# Side-chain edits to a minibinder against a bacterial hydrogenase maturation protease

A lysine held between an aspartate and a glutamate of the binder is the most distinctive residue of this site. It belongs to the target, a bacterial hydrogenase maturation protease, and shares a largely helical surface with tyrosines, leucines and several polar residues. The binder is a miniprotein of 69 residues.

Target sequence: MNFRDLQLRISEFESGKIVIVGLGNPIRQDDGAGLVLLEELRKRKIVKGAKYIAAGTTPENFLGKIVAYSPQIVLFIDTVRMNAKPGSIMEIPVDEIASQGFSTHSYSIKLIEKYLRSEGIEQYIYIGIELENMGLAESLSPAVKAGINAFFQ

Starting binder sequence: PPPTKAELFARIDETAAEIDAGTGPTVPELKELIAEVRRLAKRKGTDADPGIVALTALANFLLRELRAQ

In silico complex, binder last:
């Protein structure tokens, strides 16, 4: 998936009705990639009027904020381990989110979605970034940096 | 010792899985989880903490889910 694929995927939703949530740990190398991609999307103003939430490792702290925005669609961005090429960016199928741990670090992201659905939020996209390294550092691996840069080409 | 915020989130996650699997909890057990969240708010001197707000919302949501079965 690249930037144009994402734009097409969300083109049917009103610009003020999209929330994008970045997940990950910024001090664990590639585990911060979801937050980096979120910031790049925000900086480029790719989705006019979208709300950007840097939720990090505590997405539960933002449930009230998400509900208050009343979006039509929520995009979750995180790192994944799906045995793809490191730095690959892909939409994660619903049936793979629970088995491969689209990482919430504290509890299932599926519980978050189920709750948000009960609050009237109907559409969800999970975007995964294949990690390479998860050591204690703030910088991304070269492969993941390249993958994020290539996403926008 | 009284459960931490993180321990209560873990219990909520386990509870959600039990409801989905049809293996529990009972309504009294889930009400006790809600009571534990209230006790945490009291120990912290606030119910406005974002994590406590989330725990309250999720636990009450799970009670609604359980009763709808």

All structures and binding outcomes described here are computational predictions, and none rests on an experimental measurement.

In helix 1 of the starting binder, F9 lies against target E60 and Y107, D13 against target Y107 and S108, and A16 against target L111. In helix 3, P50 and G51 meet target N61, A54 meets target E60, and A57, L58 and F61 gather around target Y115. Binder D20 and E65, one from each helix, form salt bridges with the lysine, target K114. Each variant is built from, and compared with, the best design so far, called the baseline. Edited positions always belong to the binder.

## E to K at position 65

Changing E to K at position 65 is predicted to make the binder bind the target far worse. The glutamate in helix 3 pairs with target K114, whereas the variant cannot be placed reliably on the target. Repulsion between like charges is a plausible cause, although no dependable structure confirms it. The baseline keeps E65.

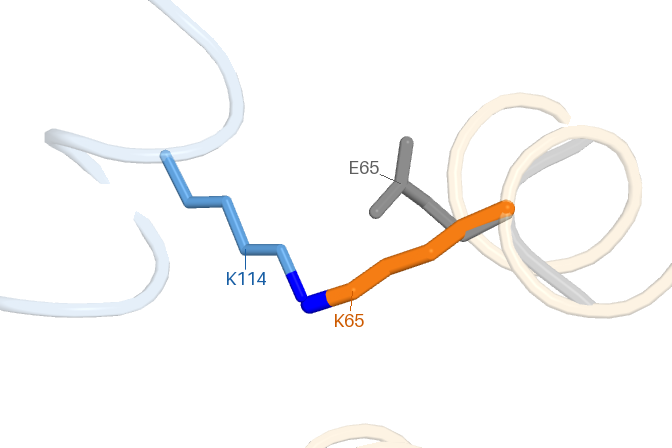
E to K at position 65 beside target K114, with the variant laid onto the earlier design's pose and the old side chain in gray, the new one in orange and the target in blue. The close-ups each come from a single predicted structure, whose polar contacts are dashed; the discussion ignores those that don't recur across predictions.

## P to S at position 50 and R to H at position 64

In predicted binding, the variant with P to S at position 50 and R to H at position 64 is severely impaired. Both sit in helix 3. The serine stays against target N61, as the proline does, and adds a hydrogen bond to it, while the histidine loses the arginine's marginal contact with target S118 and E119. An added hydrogen bond evidently does not guarantee a better design. Neither edit is kept.

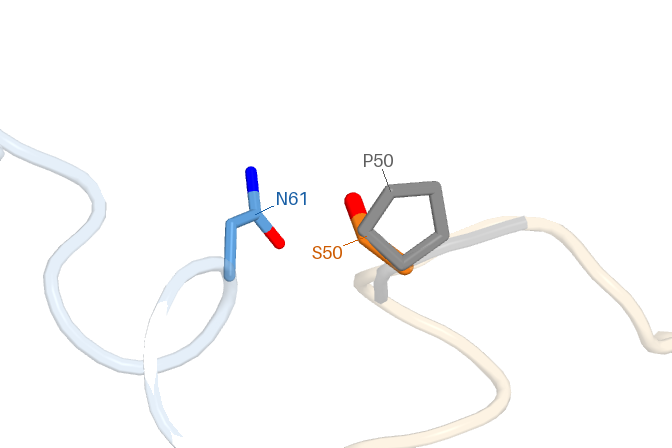
P to S at position 50, shown with target N61.

## F to Y at position 9 and D to N at position 20

With F to Y at position 9 and D to N at position 20, modelled binding drops. The ring in helix 1 exchanges target E60 for S106 while staying on Y107, and the neutral asparagine gives up the salt bridge to target K114. Binder I12 and L58 now reach target Y107, but the backbone hydrogen bond from binder G51 to target N61 disappears. Either the lost charge or the altered ring packing could be responsible, and both edits are discarded.

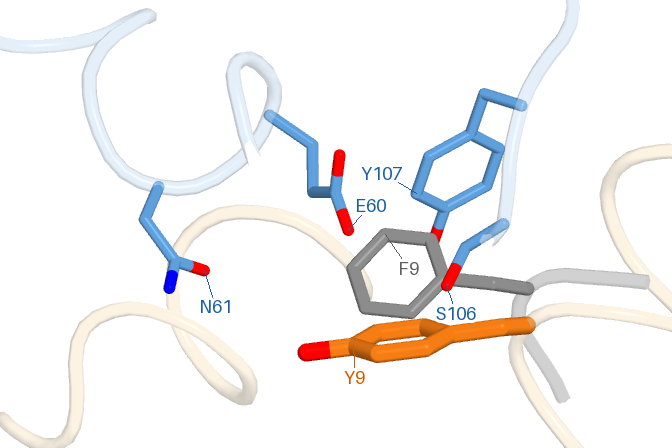
F to Y at position 9, among target E60, N61, S106 and Y107.

## F to K at position 9 and R to Y at position 64

Once F to K at position 9 and R to Y at position 64 are in the sequence, affinity is expected to be much lower. No reliable bound arrangement emerges. Replacing the ring that covers target E60 and Y107 with a flexible, charged chain may remove important packing, but the effect cannot be separated from that of replacing the peripheral arginine. The baseline stands.

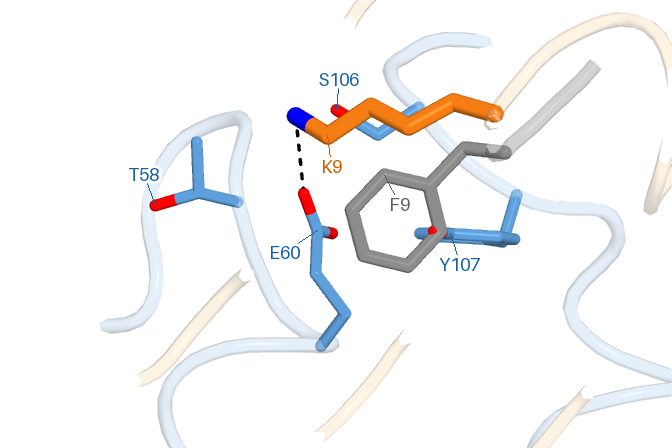
F to K at position 9, with target T58, E60, S106 and Y107.

## R to H at position 64

As a result of R to H at position 64 alone, predicted affinity is lost. The arginine only grazes target S118 and E119, and the shorter histidine has no persistent partner. Such faint contact explains little, though longer-range attraction between arginine and target E119 may contribute. The penalty is smaller than when P to S at position 50 accompanies this edit, suggesting that the serine carries its own cost. Binder R64 stays.

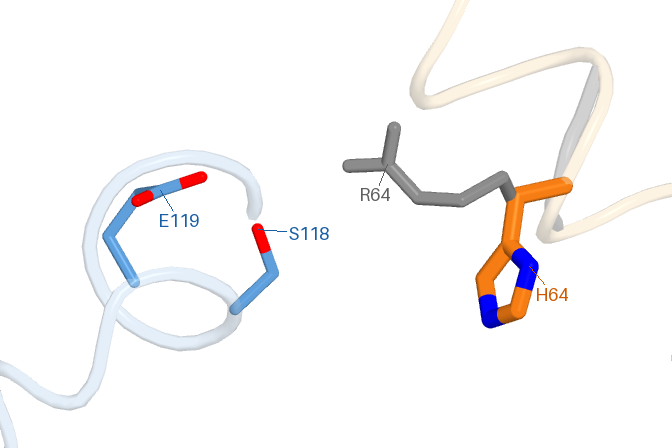
R to H at position 64, near target S118 and E119.

## D to I at position 13

The binder bearing D to I at position 13 is predicted to engage the target more tightly than the baseline does. The aspartate in helix 1 touches target Y107 and S108 and hydrogen-bonds to the backbone of S108, whereas the isoleucine simply rests on Y107. A branched hydrocarbon probably suits the aromatic ring better than a carboxylate, which is costly to strip of water. The edit enters the baseline.

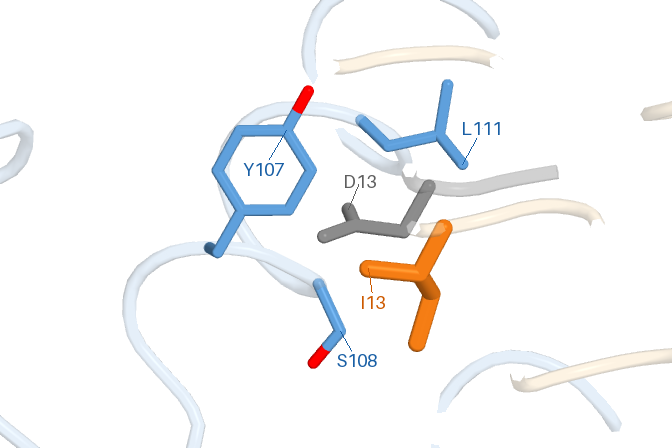
D to I at position 13, with target Y107, S108 and L111.

## A to S at position 16 and A to G at position 54

Together, A to S at position 16 and A to G at position 54 make the binder bind better in the prediction. The serine in helix 1 preserves the contact with target L111, while the glycine in helix 3 only skims target E60 and L63. Elsewhere, binder K5 gains a hydrogen bond to target N61, and binder L55 settles against target E60. Removing a methyl group may let the surfaces fit more closely, but neither edit is tested alone. Both are carried forward.

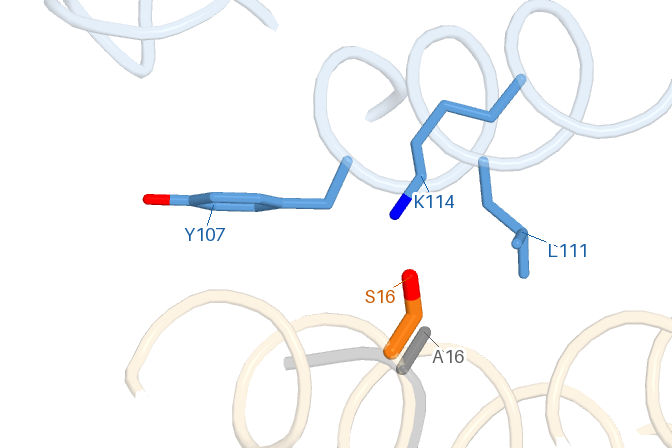
A to S at position 16, with target Y107, L111 and K114.

## A to K at position 57

Computed binding is essentially unchanged by A to K at position 57. Both side chains lie against target Y115 from helix 3, and binder K5 picks up contact with target E60. The position seems open enough for the lysine's hydrocarbon stem to meet the ring while its charge stays in water. The baseline retains alanine.

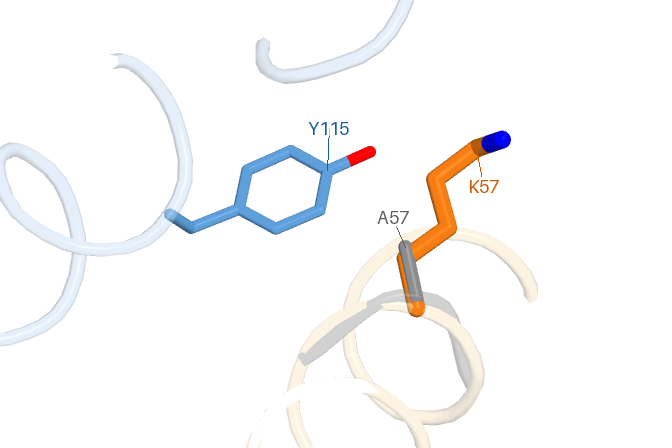
A to K at position 57, beside target Y115.

## P to A at position 28

With P to A at position 28, modelled binding holds about steady. Neither residue makes lasting contact with the target from this position in helix 2, which fits the neutral result. The edit is not adopted.

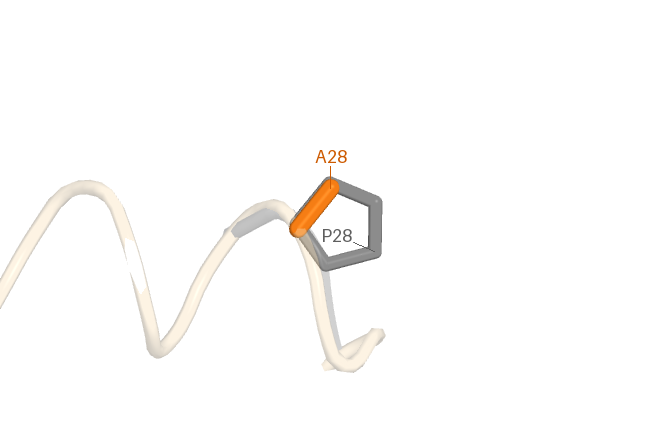
P to A at position 28, with no target residue close enough to draw.

## I to W at position 12 and L to F at position 55

Once I to W at position 12 and L to F at position 55 are present, expected affinity is far lower. Where the isoleucine in helix 1 only brushes target L111, the tryptophan presses on L111 and Y107 and hydrogen-bonds to the latter. The phenylalanine loses the leucine's contact with target E60 and scarcely reaches target Y107.

The whole binder shifts. Its S16 gains target Y107 and S108, and its D20 bonds to S108, but its K5 releases target N61 and its F9 leaves target E60 and S108. The added bulk appears to create new contacts at the expense of a better arrangement. Both edits are dropped.

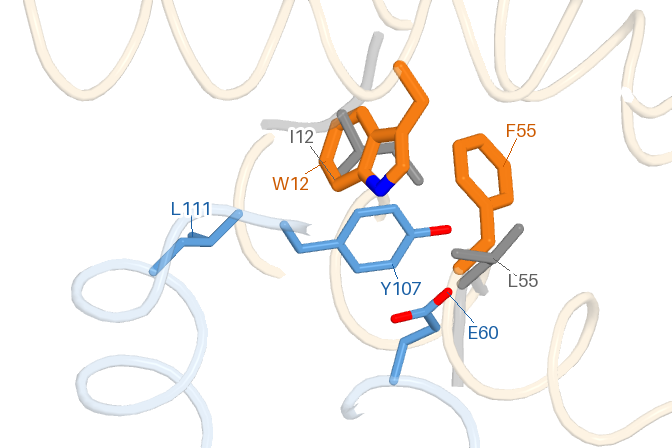
I to W at position 12 and L to F at position 55, with target E60, Y107 and L111.

## L to F at position 55

As a result of L to F at position 55 alone, computed affinity falls. The ring lies against target E60, as the leucine does, but the hydrogen bond from binder K5 to target N61 is lost, perhaps because the larger group disturbs the local fit. The loss is milder than in the preceding variant, implying that the tryptophan adds to the damage there. Binder L55 remains.

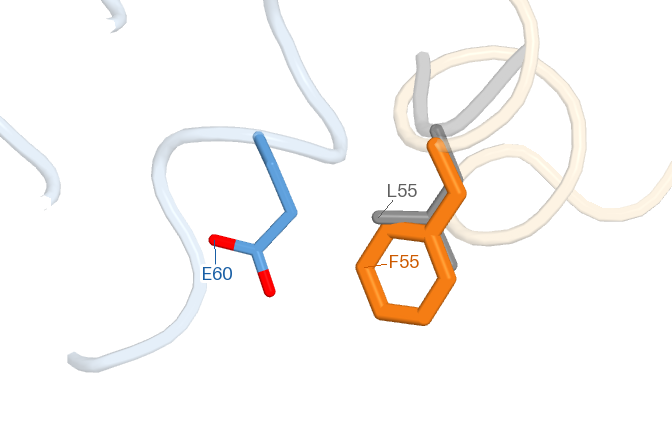
L to F at position 55, beside target E60.

## K to N at position 5 and P to T at position 50

The binder bearing K to N at position 5 and P to T at position 50 is modelled to engage the target less tightly than the baseline does. The asparagine in helix 1 loses the lysine's hydrogen bond to target N61, possibly for lack of reach. The threonine keeps the proline's contact with N61, while binder L55 parts from target E60. The cost cannot be assigned to one edit, and neither is kept.

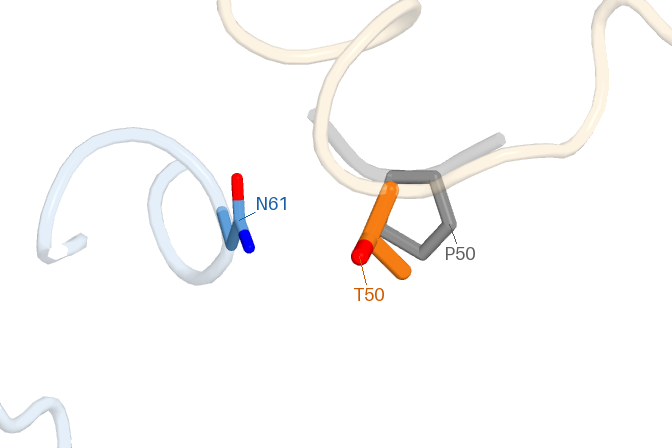
P to T at position 50, beside target N61.

## G to K at position 54

Changing G to K at position 54 makes predicted binding far worse. Despite its length, the lysine only grazes target E60 and L63, as the glycine does, along with target G64. Meanwhile, binder P50 loses target N61 and binder L55 loses target E60. A long side chain here probably wedges this part of helix 3 away from the target. The glycine stays.

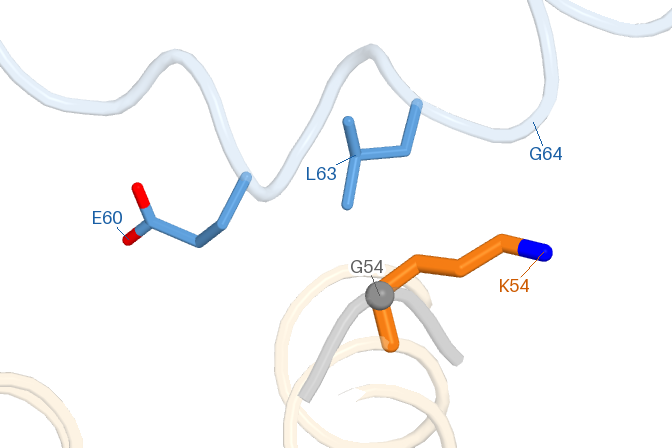
G to K at position 54, with target E60, L63 and G64.

## F to W at position 9 and A to L at position 57

The variant with F to W at position 9 and A to L at position 57 is impaired in computed binding. The tryptophan keeps target E60 but loses target S108, and the leucine remains on target Y115. Binder K5 and L55 also lose their hold on target N61 and E60, respectively. Since position 57 tolerates lysine, the larger ring is the likelier cause, though this is not isolated. The baseline is unaltered.

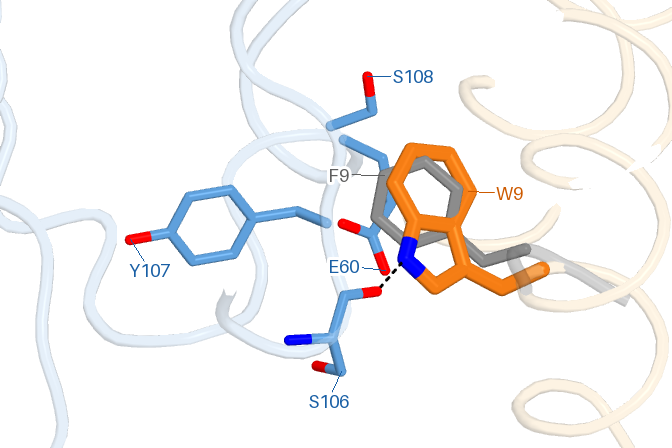
F to W at position 9, among target E60, S106, Y107 and S108.

## K to Q at position 5

With K to Q at position 5, modelled binding rises. The lysine hydrogen-bonds to target N61, whereas the glutamine bonds to target E60 as well, and binder F9 gains contact with target P59. An amide can both donate and accept hydrogen bonds, and glutamine presumably has the reach that the shorter asparagine lacks. The edit joins the baseline.

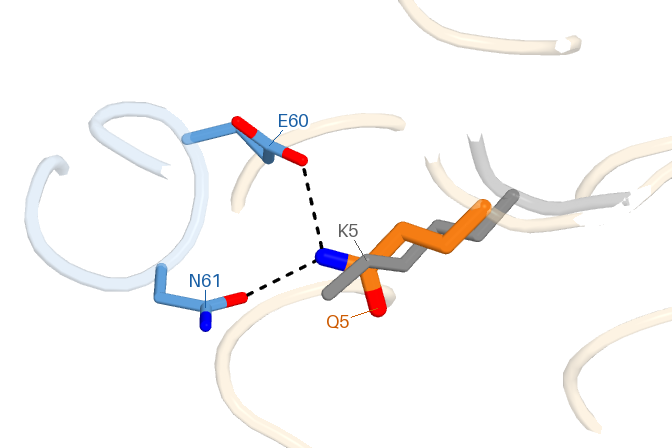
K to Q at position 5, with target E60 and N61.

## L to F at position 58 and F to P at position 61

Once L to F at position 58 and F to P at position 61 are introduced, predicted affinity is much lower. In the baseline, binder L58 covers target L63, L111 and Y115, and binder F61 covers target L111, K114, Y115 and S118. The variant has no trustworthy placement. Proline removes the ring and may distort helix 3, while phenylalanine may crowd the leucine's space. Both edits are rejected.

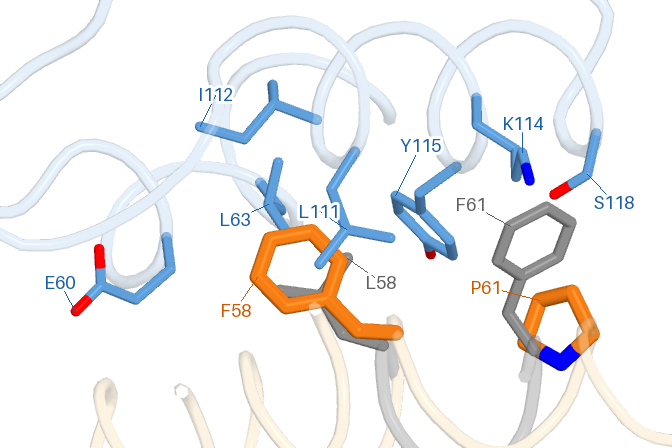
L to F at position 58 and F to P at position 61, with target residues including L63, L111, K114 and Y115.

## T to V at position 15

Computed affinity is neither appreciably gained nor lost through T to V at position 15. The edit swaps a hydroxyl for a methyl in helix 1, and neither side chain consistently touches the target. The threonine is retained.

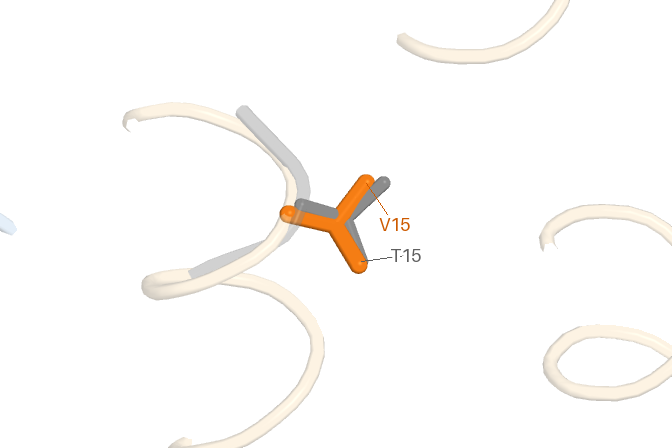
T to V at position 15, with no target residue near enough to show.

## L to Q at position 33

The binder bearing L to Q at position 33 is expected to engage the target about as tightly as the baseline does. This position in helix 2 stays out of the interface with either residue, so the added polarity appears to matter little. The edit is not carried forward.

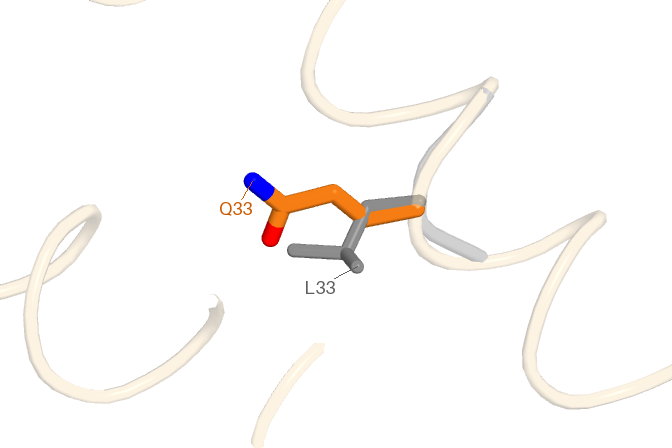
L to Q at position 33, with no target residue within drawing distance.

## The resulting design

The best design overall combines K to Q at position 5, D to I at position 13, A to S at position 16 and A to G at position 54. It is predicted to bind far better than the starting design, and its interface is modelled with confidence.

Final binder sequence: PPPTQAELFARIIETSAEIDAGTGPTVPELKELIAEVRRLAKRKGTDADPGIVGLTALANFLLRELRAQ

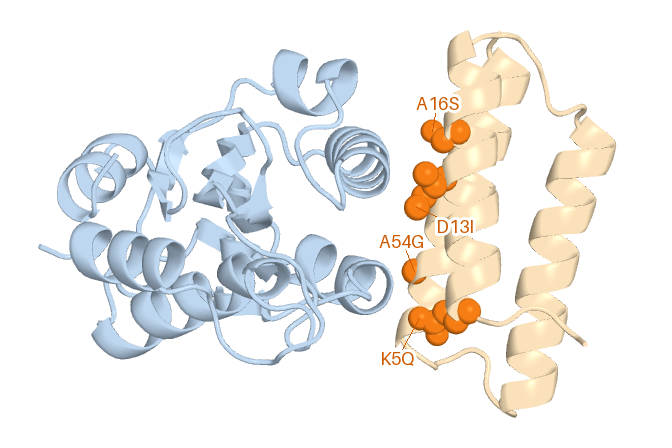
The whole final complex, with the target in pale blue, the binder in pale orange and the side chains that differ from the start as orange spheres.

## What the target asks of a binder

The predictions favor a nonpolar center with polar partners at its ends. Binder L58, F61 and L62 together cover the patch formed by target L63, L111 and Y115. Position 13 prefers isoleucine to aspartate against target Y107, and binder F9 spans target P59, E60 and S108. Every variant replacing that phenylalanine fares worse, although each also carries another edit.

At one end, the favored design keeps acidic residues at positions 20 and 65 for target K114, with D20 also reaching target K110, and an arginine at position 64. At the other, it offers target E60 and N61 a long amide at position 5, proline at 50, the backbone of G51 and leucine at 55. Glycine at 54 and serine at 16 are favored as a pair.

The predictions argue against a positive charge at 65, a long side chain at 54 and an aromatic ring at 55, and, less directly, against tryptophan at 12 and proline at 61. The edits tried at 15, 28, 33 and 57 make little difference. Throughout, preserving the fit of helices 1 and 3 appears to matter more than adding an individual contact.